The surface covered by this nanobody lies on 16S rRNA (guanine(966)-N(2))-methyltransferase RsmD from Verrucomicrobiae, where the end of a helix and the loop after it run beside several strands. It offers hydrophobic side chains, exposed backbone and charges of both signs. Every structure and every effect on binding described here is a computed prediction, not a measurement.

Target sequence: MRVITGLAGGQPLKVPRSLTRPTTDRVREAVFSSLGDLVSGARVLDLYAGSGALGIESLSRGAASVLFVEESTTACRIIEENLLSTRLAGGMVRPGRVSQILRSLPSSPGFDLIFADPPYARGPEEREELKTLLETPTLPTLLRPGGCFVLESWSKSRLPPAPVWHSLRERRYGETLVTYLALAKDQVPGEGDSSDSP

Starting nanobody sequence: ELQLVESGGGLVQAGGSLTVSCAASGFPIGNSIMGWSRQAPGKERELVAGINPLILTYYADTVKGRFTISRDNAKNTLYLQMNSLKPEDTAMYYCARLRRGRLTDVRNIMYWGQGTQVTVSG

A model of the two together, with the target as the first chain:
Amino acid sequence: MRVITGLAGGQPLKVPRSLTRPTTDRVREAVFSSLGDLVSGARVLDLYAGSGALGIESLSRGAASVLFVEESTTACRIIEENLLSTRLAGGMVRPGRVSQILRSLPSSPGFDLIFADPPYARGPEEREELKTLLETPTLPTLLRPGGCFVLESWSKSRLPPAPVWHSLRERRYGETLVTYLALAKDQVPGEGDSSDSP
Amino acid sequence: ELQLVESGGGLVQAGGSLTVSCAASGFPIGNSIMGWSRQAPGKERELVAGINPLILTYYADTVKGRFTISRDNAKNTLYLQMNSLKPEDTAMYYCARLRRGRLTDVRNIMYWGQGTQVTVSG
């Protein structure tokens, strides 16, 4: 695993031995290609951070800050080691369970980008766990107007309906589904918010 | 190297419609935060519409429901469809690439073109 582009491009990243399914370099490259200009200067929240690869890539591409939320003490140390070895500034590790940390985070100033790659088991149960995450009341309060919530899940799952969220884009990469979500209230009236898709 | 070239401006009667275009070169608009700004004589510049790489759109209150921003990534071209035009829409219209997803601050403009004049009579 390595940083793909930016200030620390090409540098190797350590991966926790307990990380069951790290996001591949291919998926990270595709995600950051889709985000484009949204990354530079962004305040980023990296939920279920693992090795910190998503948040570290954000910093390398010019994000202003990343808060890494990770429950595993071992994974938290690895994130800190990766931040040191890449010499990237603006990262902060918050150890703890995502559900608990989300309740404690202030809604102001909020985040421009939120990443989540939850370690849910692939299979029928994932949909219910995704529903619980998407219905977390504090999560939409953490996203700044015009921000994006990037959720990774199993490619055979359809995300459950969640009225607070609007899906801007969905992409499949092998067994990974990446969904780009915005606050439903951020959709501009006029219903044709993007007139020219293919 | 980097260019934004606006076109399609002109004279139109109040209540009419007009589409302005922006051909971009030197960068892919599909990965960019793009917008339209305008400036009327004696007035400050304002961002009237924006679109991000994930096709989330923004409109100033003064143009909501009348203007539609869109893009064609294959042609690397940005559009602004303007309907129900009013005399107060008379301005020079500029295509812009923006640094951030927040589209209300003209100080975040990275690049802009030379503009295309839209004049609404009546």

In the starting model, binder N31 and I33 in CDR1 hydrogen-bond with target D37, which also forms a salt bridge with binder R97 in CDR3. Binder I33 and the CDR2 residues N52, P53 and L54 gather around target L38. Each variant is made from and compared with the baseline, the best design so far.

What does L98I/R100Y do to the starting design? The modelled interface deteriorates. In CDR3, L98 only grazes target D37, while R100 lightly touches target S40, G41, A42 and D112. The variant cannot be placed on the target with confidence. Losing a positive charge near the acidic D112 may matter, but the two changes cannot be judged separately.

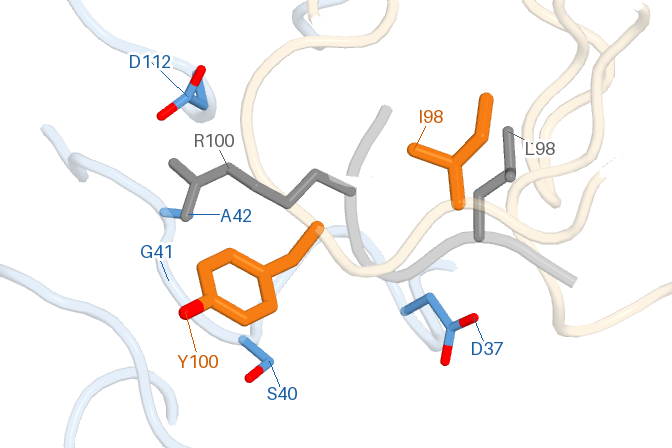
Close-up of L98I/R100Y, with old side chains in gray, new ones in orange, and target D37, S40, G41, A42 and D112 in blue. In every panel, a dashed line is a polar contact in that particular model; some don't hold up in repeat predictions, and the text doesn't count them.

How does P53F/L54W fare in CDR2? It underperforms in silico. Binder P53 rests against target L35 and L38, with a backbone hydrogen bond to target R169. Binder L54 nestles among target S34, L38, C148, L168, R169 and Y180. With both aromatic rings in place the model finds no reliable pose, which suggests that this patch has limited room.

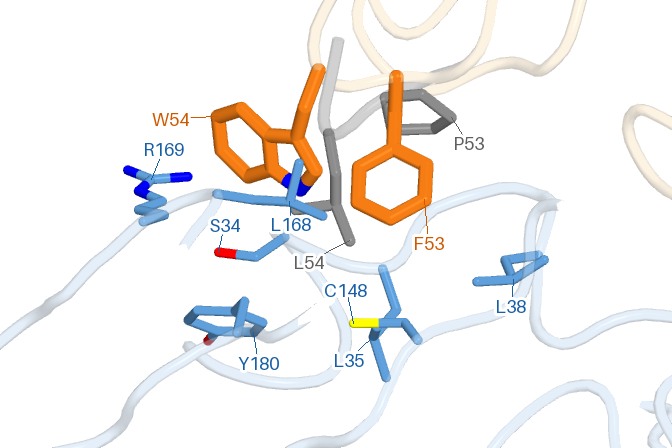
Close-up of P53F/L54W with target S34, L35, L38, C148, L168, R169 and Y180.

What follows from the charge reversal R100D? The change is predicted to be damaging. A short acidic side chain replaces the long basic one that brushes target S40, G41, A42 and D112, and the binder's placement becomes uncertain. Aspartate probably lacks the reach of arginine and may also be repelled by target D112.

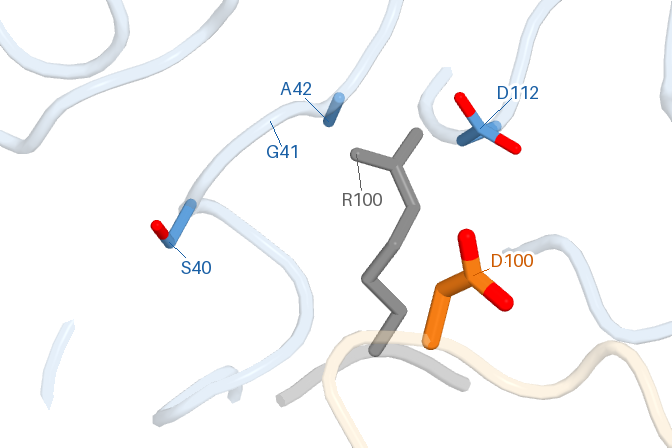
Close-up of R100D with target S40, G41, A42 and D112.

What is the effect of S32N in CDR1? By the model, this variant is less likely to bind. Binder S32 makes only marginal contact with target D37, yet asparagine leaves no dependable pose. A larger side chain might disturb binder N31 and I33 on either side, both of which hydrogen-bond with that aspartate.

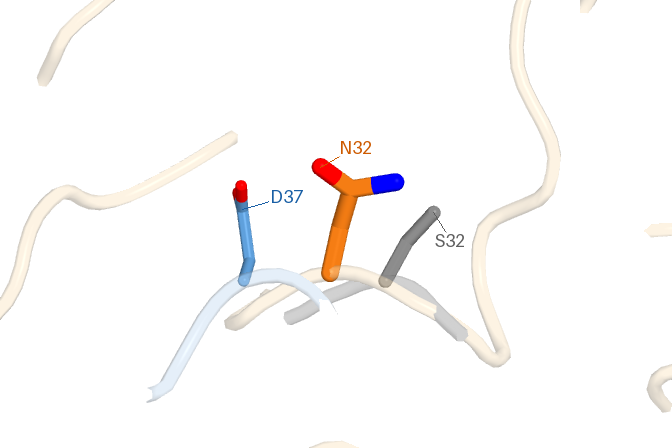
Close-up of S32N with target D37.

How does P53L/R100K compare with the baseline? It underperforms in silico. Leucine keeps binder position 53 hydrophobic, where proline meets target L35 and L38, but gives up the ring that restrains the backbone. Lysine keeps the positive charge at binder position 100 but offers fewer hydrogen-bond donors. The resulting pose is too uncertain to read contacts from, and either change could be responsible.

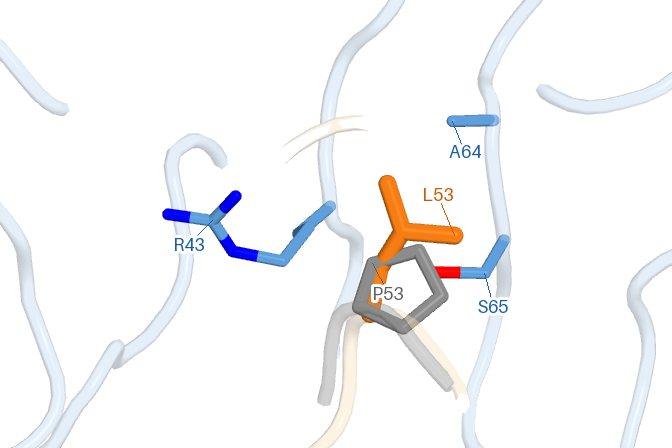
Close-up of P53L, with the old binder laid onto the new pose and target R43, A64 and S65 drawn.

What happens with L54Y on its own? The modelled interface deteriorates. Leucine fits among target L38, C148, L168, Y180 and their neighbours, whereas the tyrosine variant has no clear position on the target. This largely hydrophobic hollow seems to suit a branched aliphatic side chain better than a long, flat one with a polar tip.

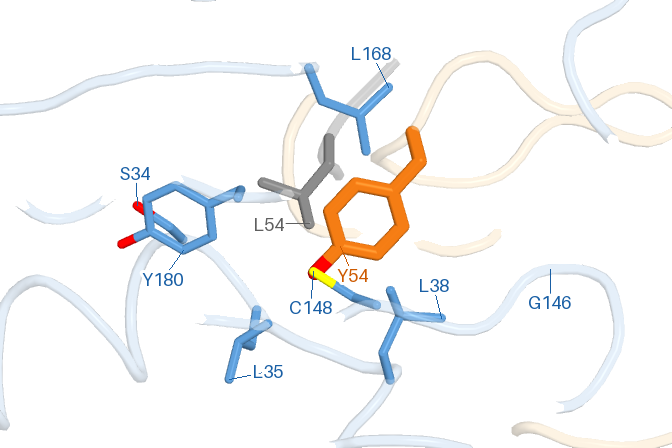
Close-up of L54Y with target S34, L35, L38, G146, C148, L168 and Y180.

What comes of N31T/Y58Q, spanning CDR1 and CDR2? The modelled interface improves greatly, and this variant becomes the baseline. Binder T31 keeps the backbone-to-backbone hydrogen bond with target D37. Binder Y58 has no lasting contact, but Q58 hydrogen-bonds to the backbone of target D186, a role that suits a flexible amide. Elsewhere, binder R100 gains a hydrogen bond to the backbone of target S40, and binder N52 eases away from target L38. The gain cannot be assigned to either change alone.

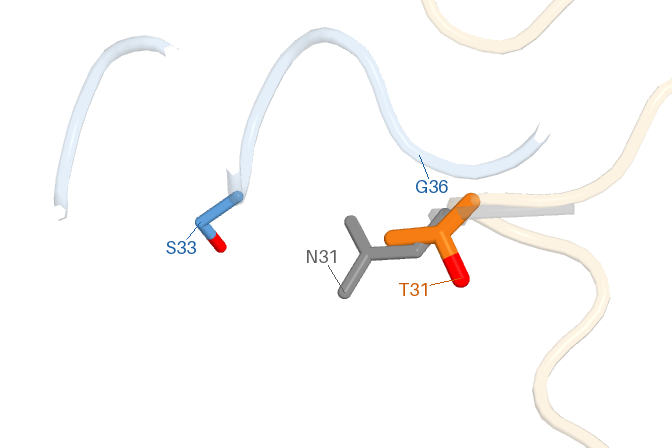
Close-up of N31T with target S33 and G36.

What does R100G do to this baseline? It is predicted to be severely damaging. Binder R100 now lies against target L38, G41, A42 and D112, hydrogen-bonds to the backbones of target S40 and G41, and forms a salt bridge with D112. Glycine has no side chain to do this work, which probably explains why the model can no longer seat the binder confidently.

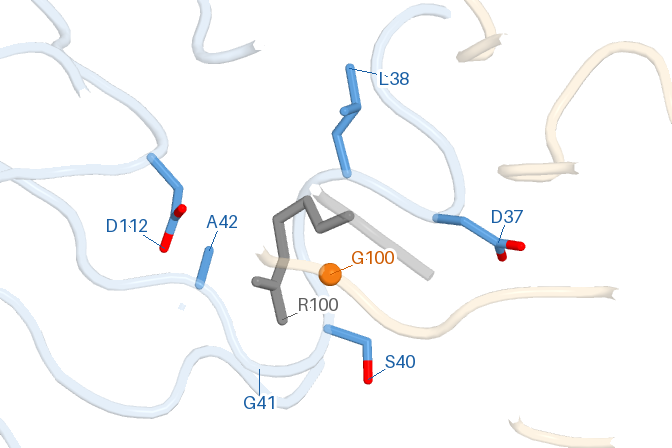
Close-up of R100G with target D37, L38, S40, G41, A42 and D112.

How does the design respond to P53N? It becomes far less likely to bind, by the model. Proline's packing against target L35 and L38 gives way to an uncertain pose. A polar amide is plausibly a poor partner for these leucines, and a freer CDR2 backbone may hold its hydrogen bond to target R169 less well.

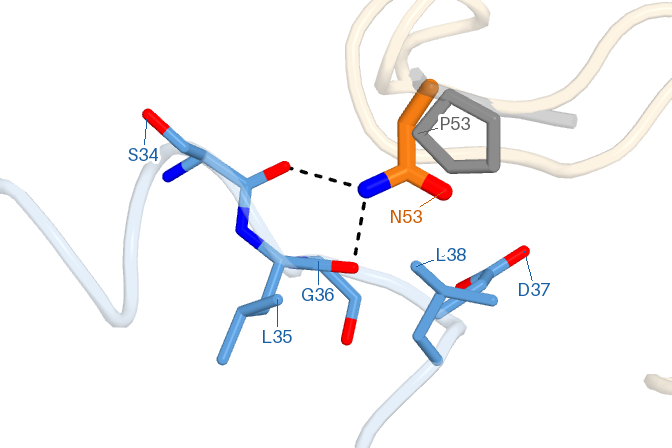
Close-up of P53N with target S34, L35, G36, D37 and L38.

Where does S32H/R102I stand against the baseline? The pair underperforms in silico. Binder H32 packs against target D37, which serine only skims, and I102 in CDR3 rests on target P145 as arginine does. These contacts do not explain the decline, but they show that added contact need not make a better design.

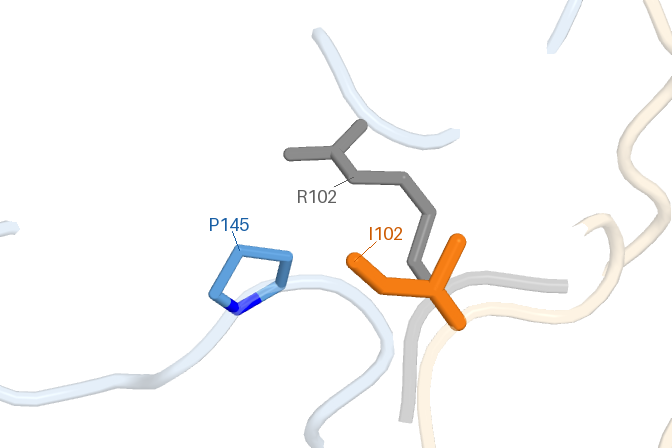
Close-up of R102I with target P145.

What about S32E? The modelled interface deteriorates sharply. Serine sits at the edge of contact with target D37, and with glutamate no trustworthy pose emerges. Extra bulk may be unwelcome here, as the asparagine and histidine variants also suggest, and a negative charge beside that aspartate probably adds repulsion.

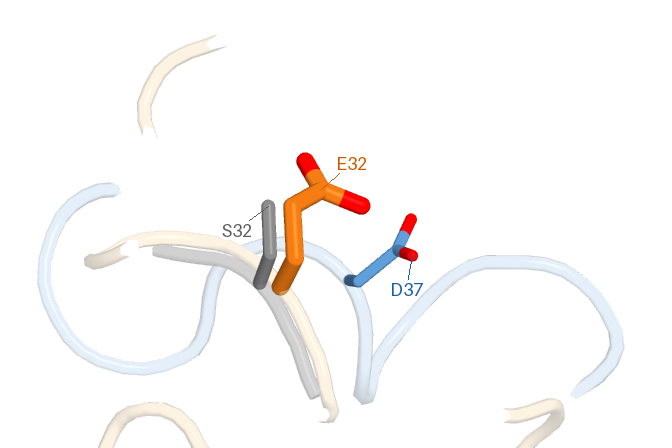
Close-up of S32E with target D37.

What is the outcome of N52T/R102Y? Together the changes are predicted to be damaging. Binder T52 packs against target L38 more fully than asparagine does, but Y102 gives up arginine's contact with target P145 and finds no steady partner. The pose shifts, parting binder L56 from target L168, breaking the hydrogen bond from binder Q58 to target D186, and ending the packing of binder R100 against target G41. Which change drives this is unresolved.

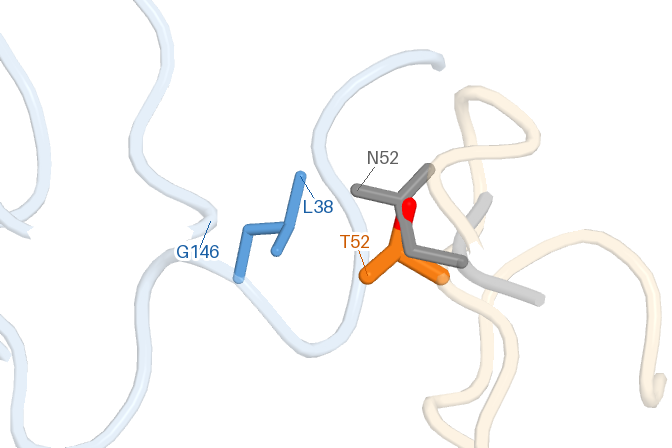
Close-up of N52T with target L38 and G146.

How does R97N in CDR3 affect the design? The model rates it less likely to bind. Arginine forms a salt bridge with target D37, while the shorter, neutral asparagine makes no lasting contact. The backbone hydrogen bond from binder I33 to that aspartate also disappears, so the salt bridge may help hold it in position for CDR1.

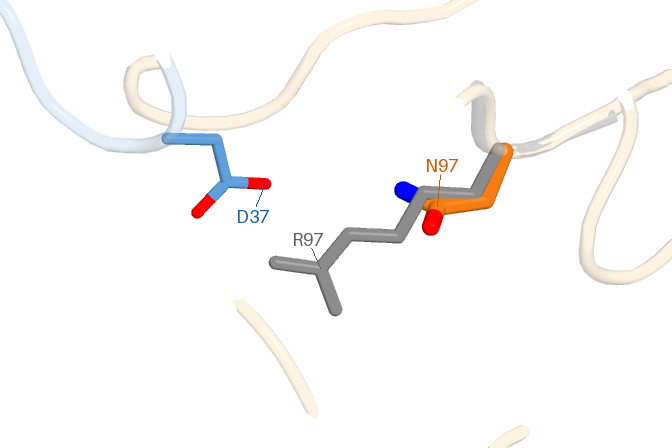
Close-up of R97N with target D37.

What results from I55G in CDR2? This variant outperforms the baseline in silico and takes its place. Isoleucine only brushes target Q187, D193 and D196, and glycine only brushes target L168, so contacts explain little. Glycine may let the backbone turn more easily between binder L54 and L56, or it may help to remove a hydrophobic group from beside the target's acidic tail.

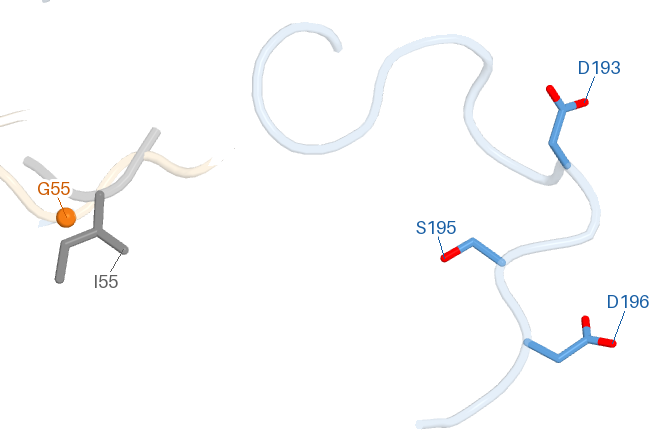
Close-up of I55G with target D193, S195 and D196.

With G55 carried forward, how does I33H/R100I fare? It underperforms in silico by a wide margin. Binder H33 keeps the backbone hydrogen bond to target D37 but loses isoleucine's packing against D37 and L38. Binder I100 still lies against target L38, G41, A42 and D112, without arginine's hydrogen bonds or salt bridge. As the pose shifts, binder Q58 loses its bond to target D186 and framework R71 gains a salt bridge with target D193. Both the lost packing and the lost polar bonds could contribute.

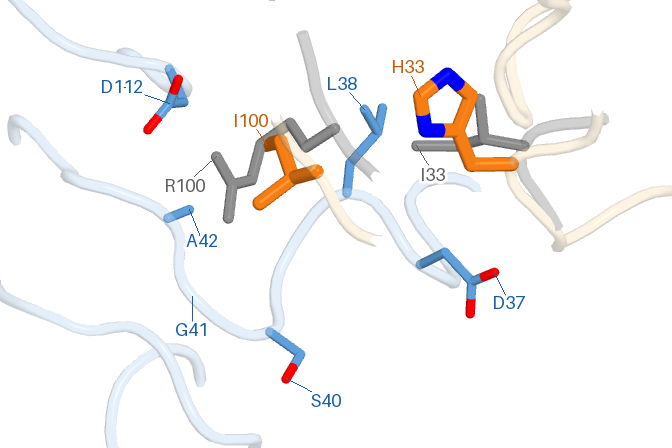
Close-up of I33H/R100I with target D37, L38, S40, G41, A42 and D112.

What does L56Y do in CDR2? The modelled interface deteriorates. Leucine packs against target G146, L168, D186 and Q187, and tyrosine keeps these partners while adding target A182. The binder moves, however, so that its T57 gains a hydrogen bond to target Q187 and its Q58 loses the one to target D186. The larger ring may fit only at the cost of a less favorable overall pose.

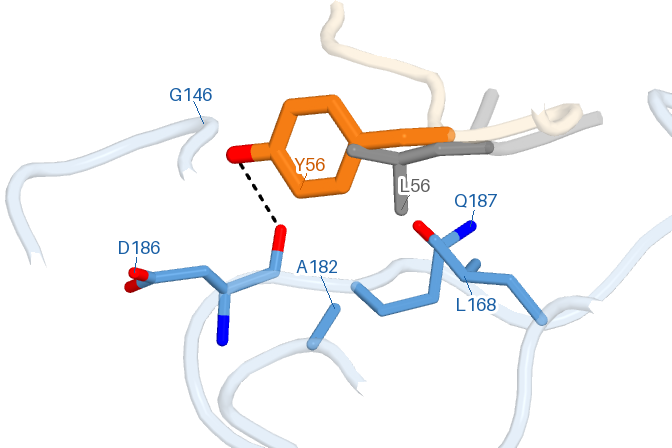
Close-up of L56Y with target G146, L168, A182, D186 and Q187.

How does R102W compare? It is predicted to be tolerated, ranking about level with the baseline, which stays as it is. Arginine rests on target P145, whereas tryptophan just grazes target G146. In the shifted pose, binder L56 trades target Q187 for A182, and binder Q58 and R100 lose their hydrogen bonds to target D186 and G41, respectively. New hydrogen bonds from binder T57 and Y59 to target E191 may offset these losses.

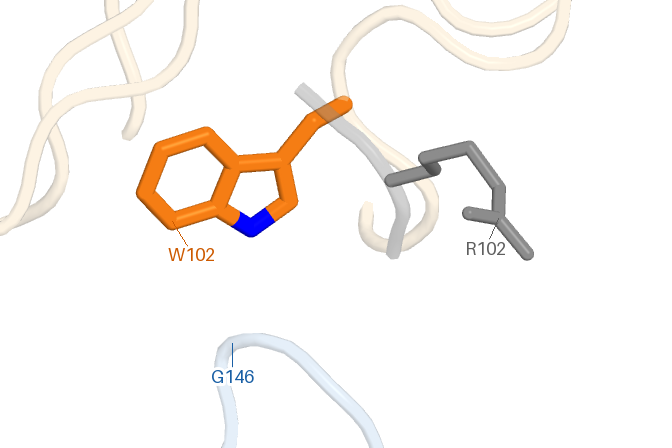
Close-up of R102W, with the old binder laid onto the new pose and target G146 drawn.

What does P53F do by itself? By the model, it makes the nanobody much less likely to bind. Proline sits against target L35 and L38, while the phenylalanine variant cannot be docked convincingly. Taken with the leucine and asparagine variants, this suggests that hydrophobicity alone is not enough, and that proline's compact shape or backbone restraint matters.

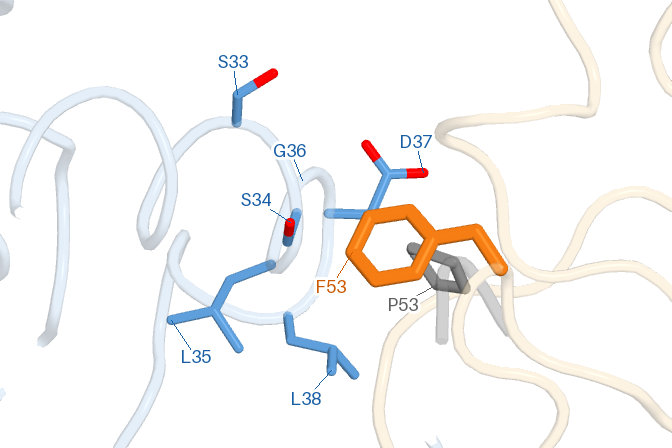
Close-up of P53F with target S33, S34, L35, G36, D37 and L38.

The best design overall carries N31T/I55G/Y58Q. It far outperforms the starting nanobody in silico, and its interface is predicted with confidence.

Final nanobody sequence: ELQLVESGGGLVQAGGSLTVSCAASGFPIGTSIMGWSRQAPGKERELVAGINPLGLTQYADTVKGRFTISRDNAKNTLYLQMNSLKPEDTAMYYCARLRRGRLTDVRNIMYWGQGTQVTVSG

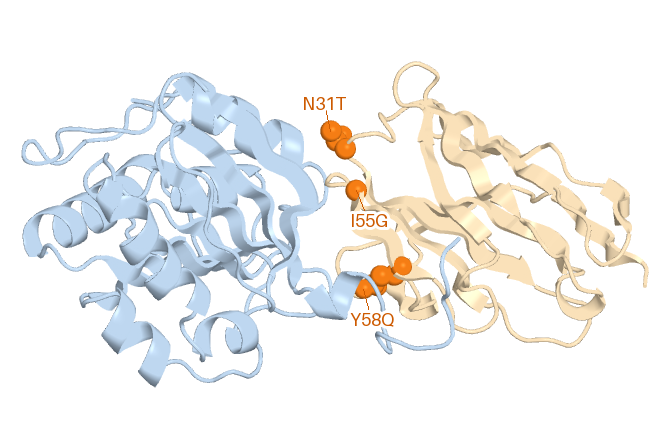
The whole final complex, with the target in pale blue, the binder in pale orange and the side chains that differ from the start as orange spheres.

The predictions favor a binder that surrounds target D37 and L38. Binder T31 and I33 supply backbone hydrogen bonds to the aspartate, I33 packs against both residues, and R97 adds a salt bridge. Binder position 100 is best served by arginine, which combines packing, hydrogen bonds to the backbones of target S40 and G41, and a salt bridge with target D112.

In CDR2, the model prefers proline at 53 against target L35 and L38, leucines at 54 and 56 against the neighbouring strands and loop, and glycine between them. Glutamine at binder position 58 reaches the backbone of target D186, although its predicted benefit is seen only together with T31. Binder position 102 appears less demanding, since it accepts tryptophan.

The predictions argue against aromatic side chains at binder positions 53, 54 and 56, enlarging binder S32, placing acidic residues near target D37 or D112, and giving up binder P53, R97 or R100.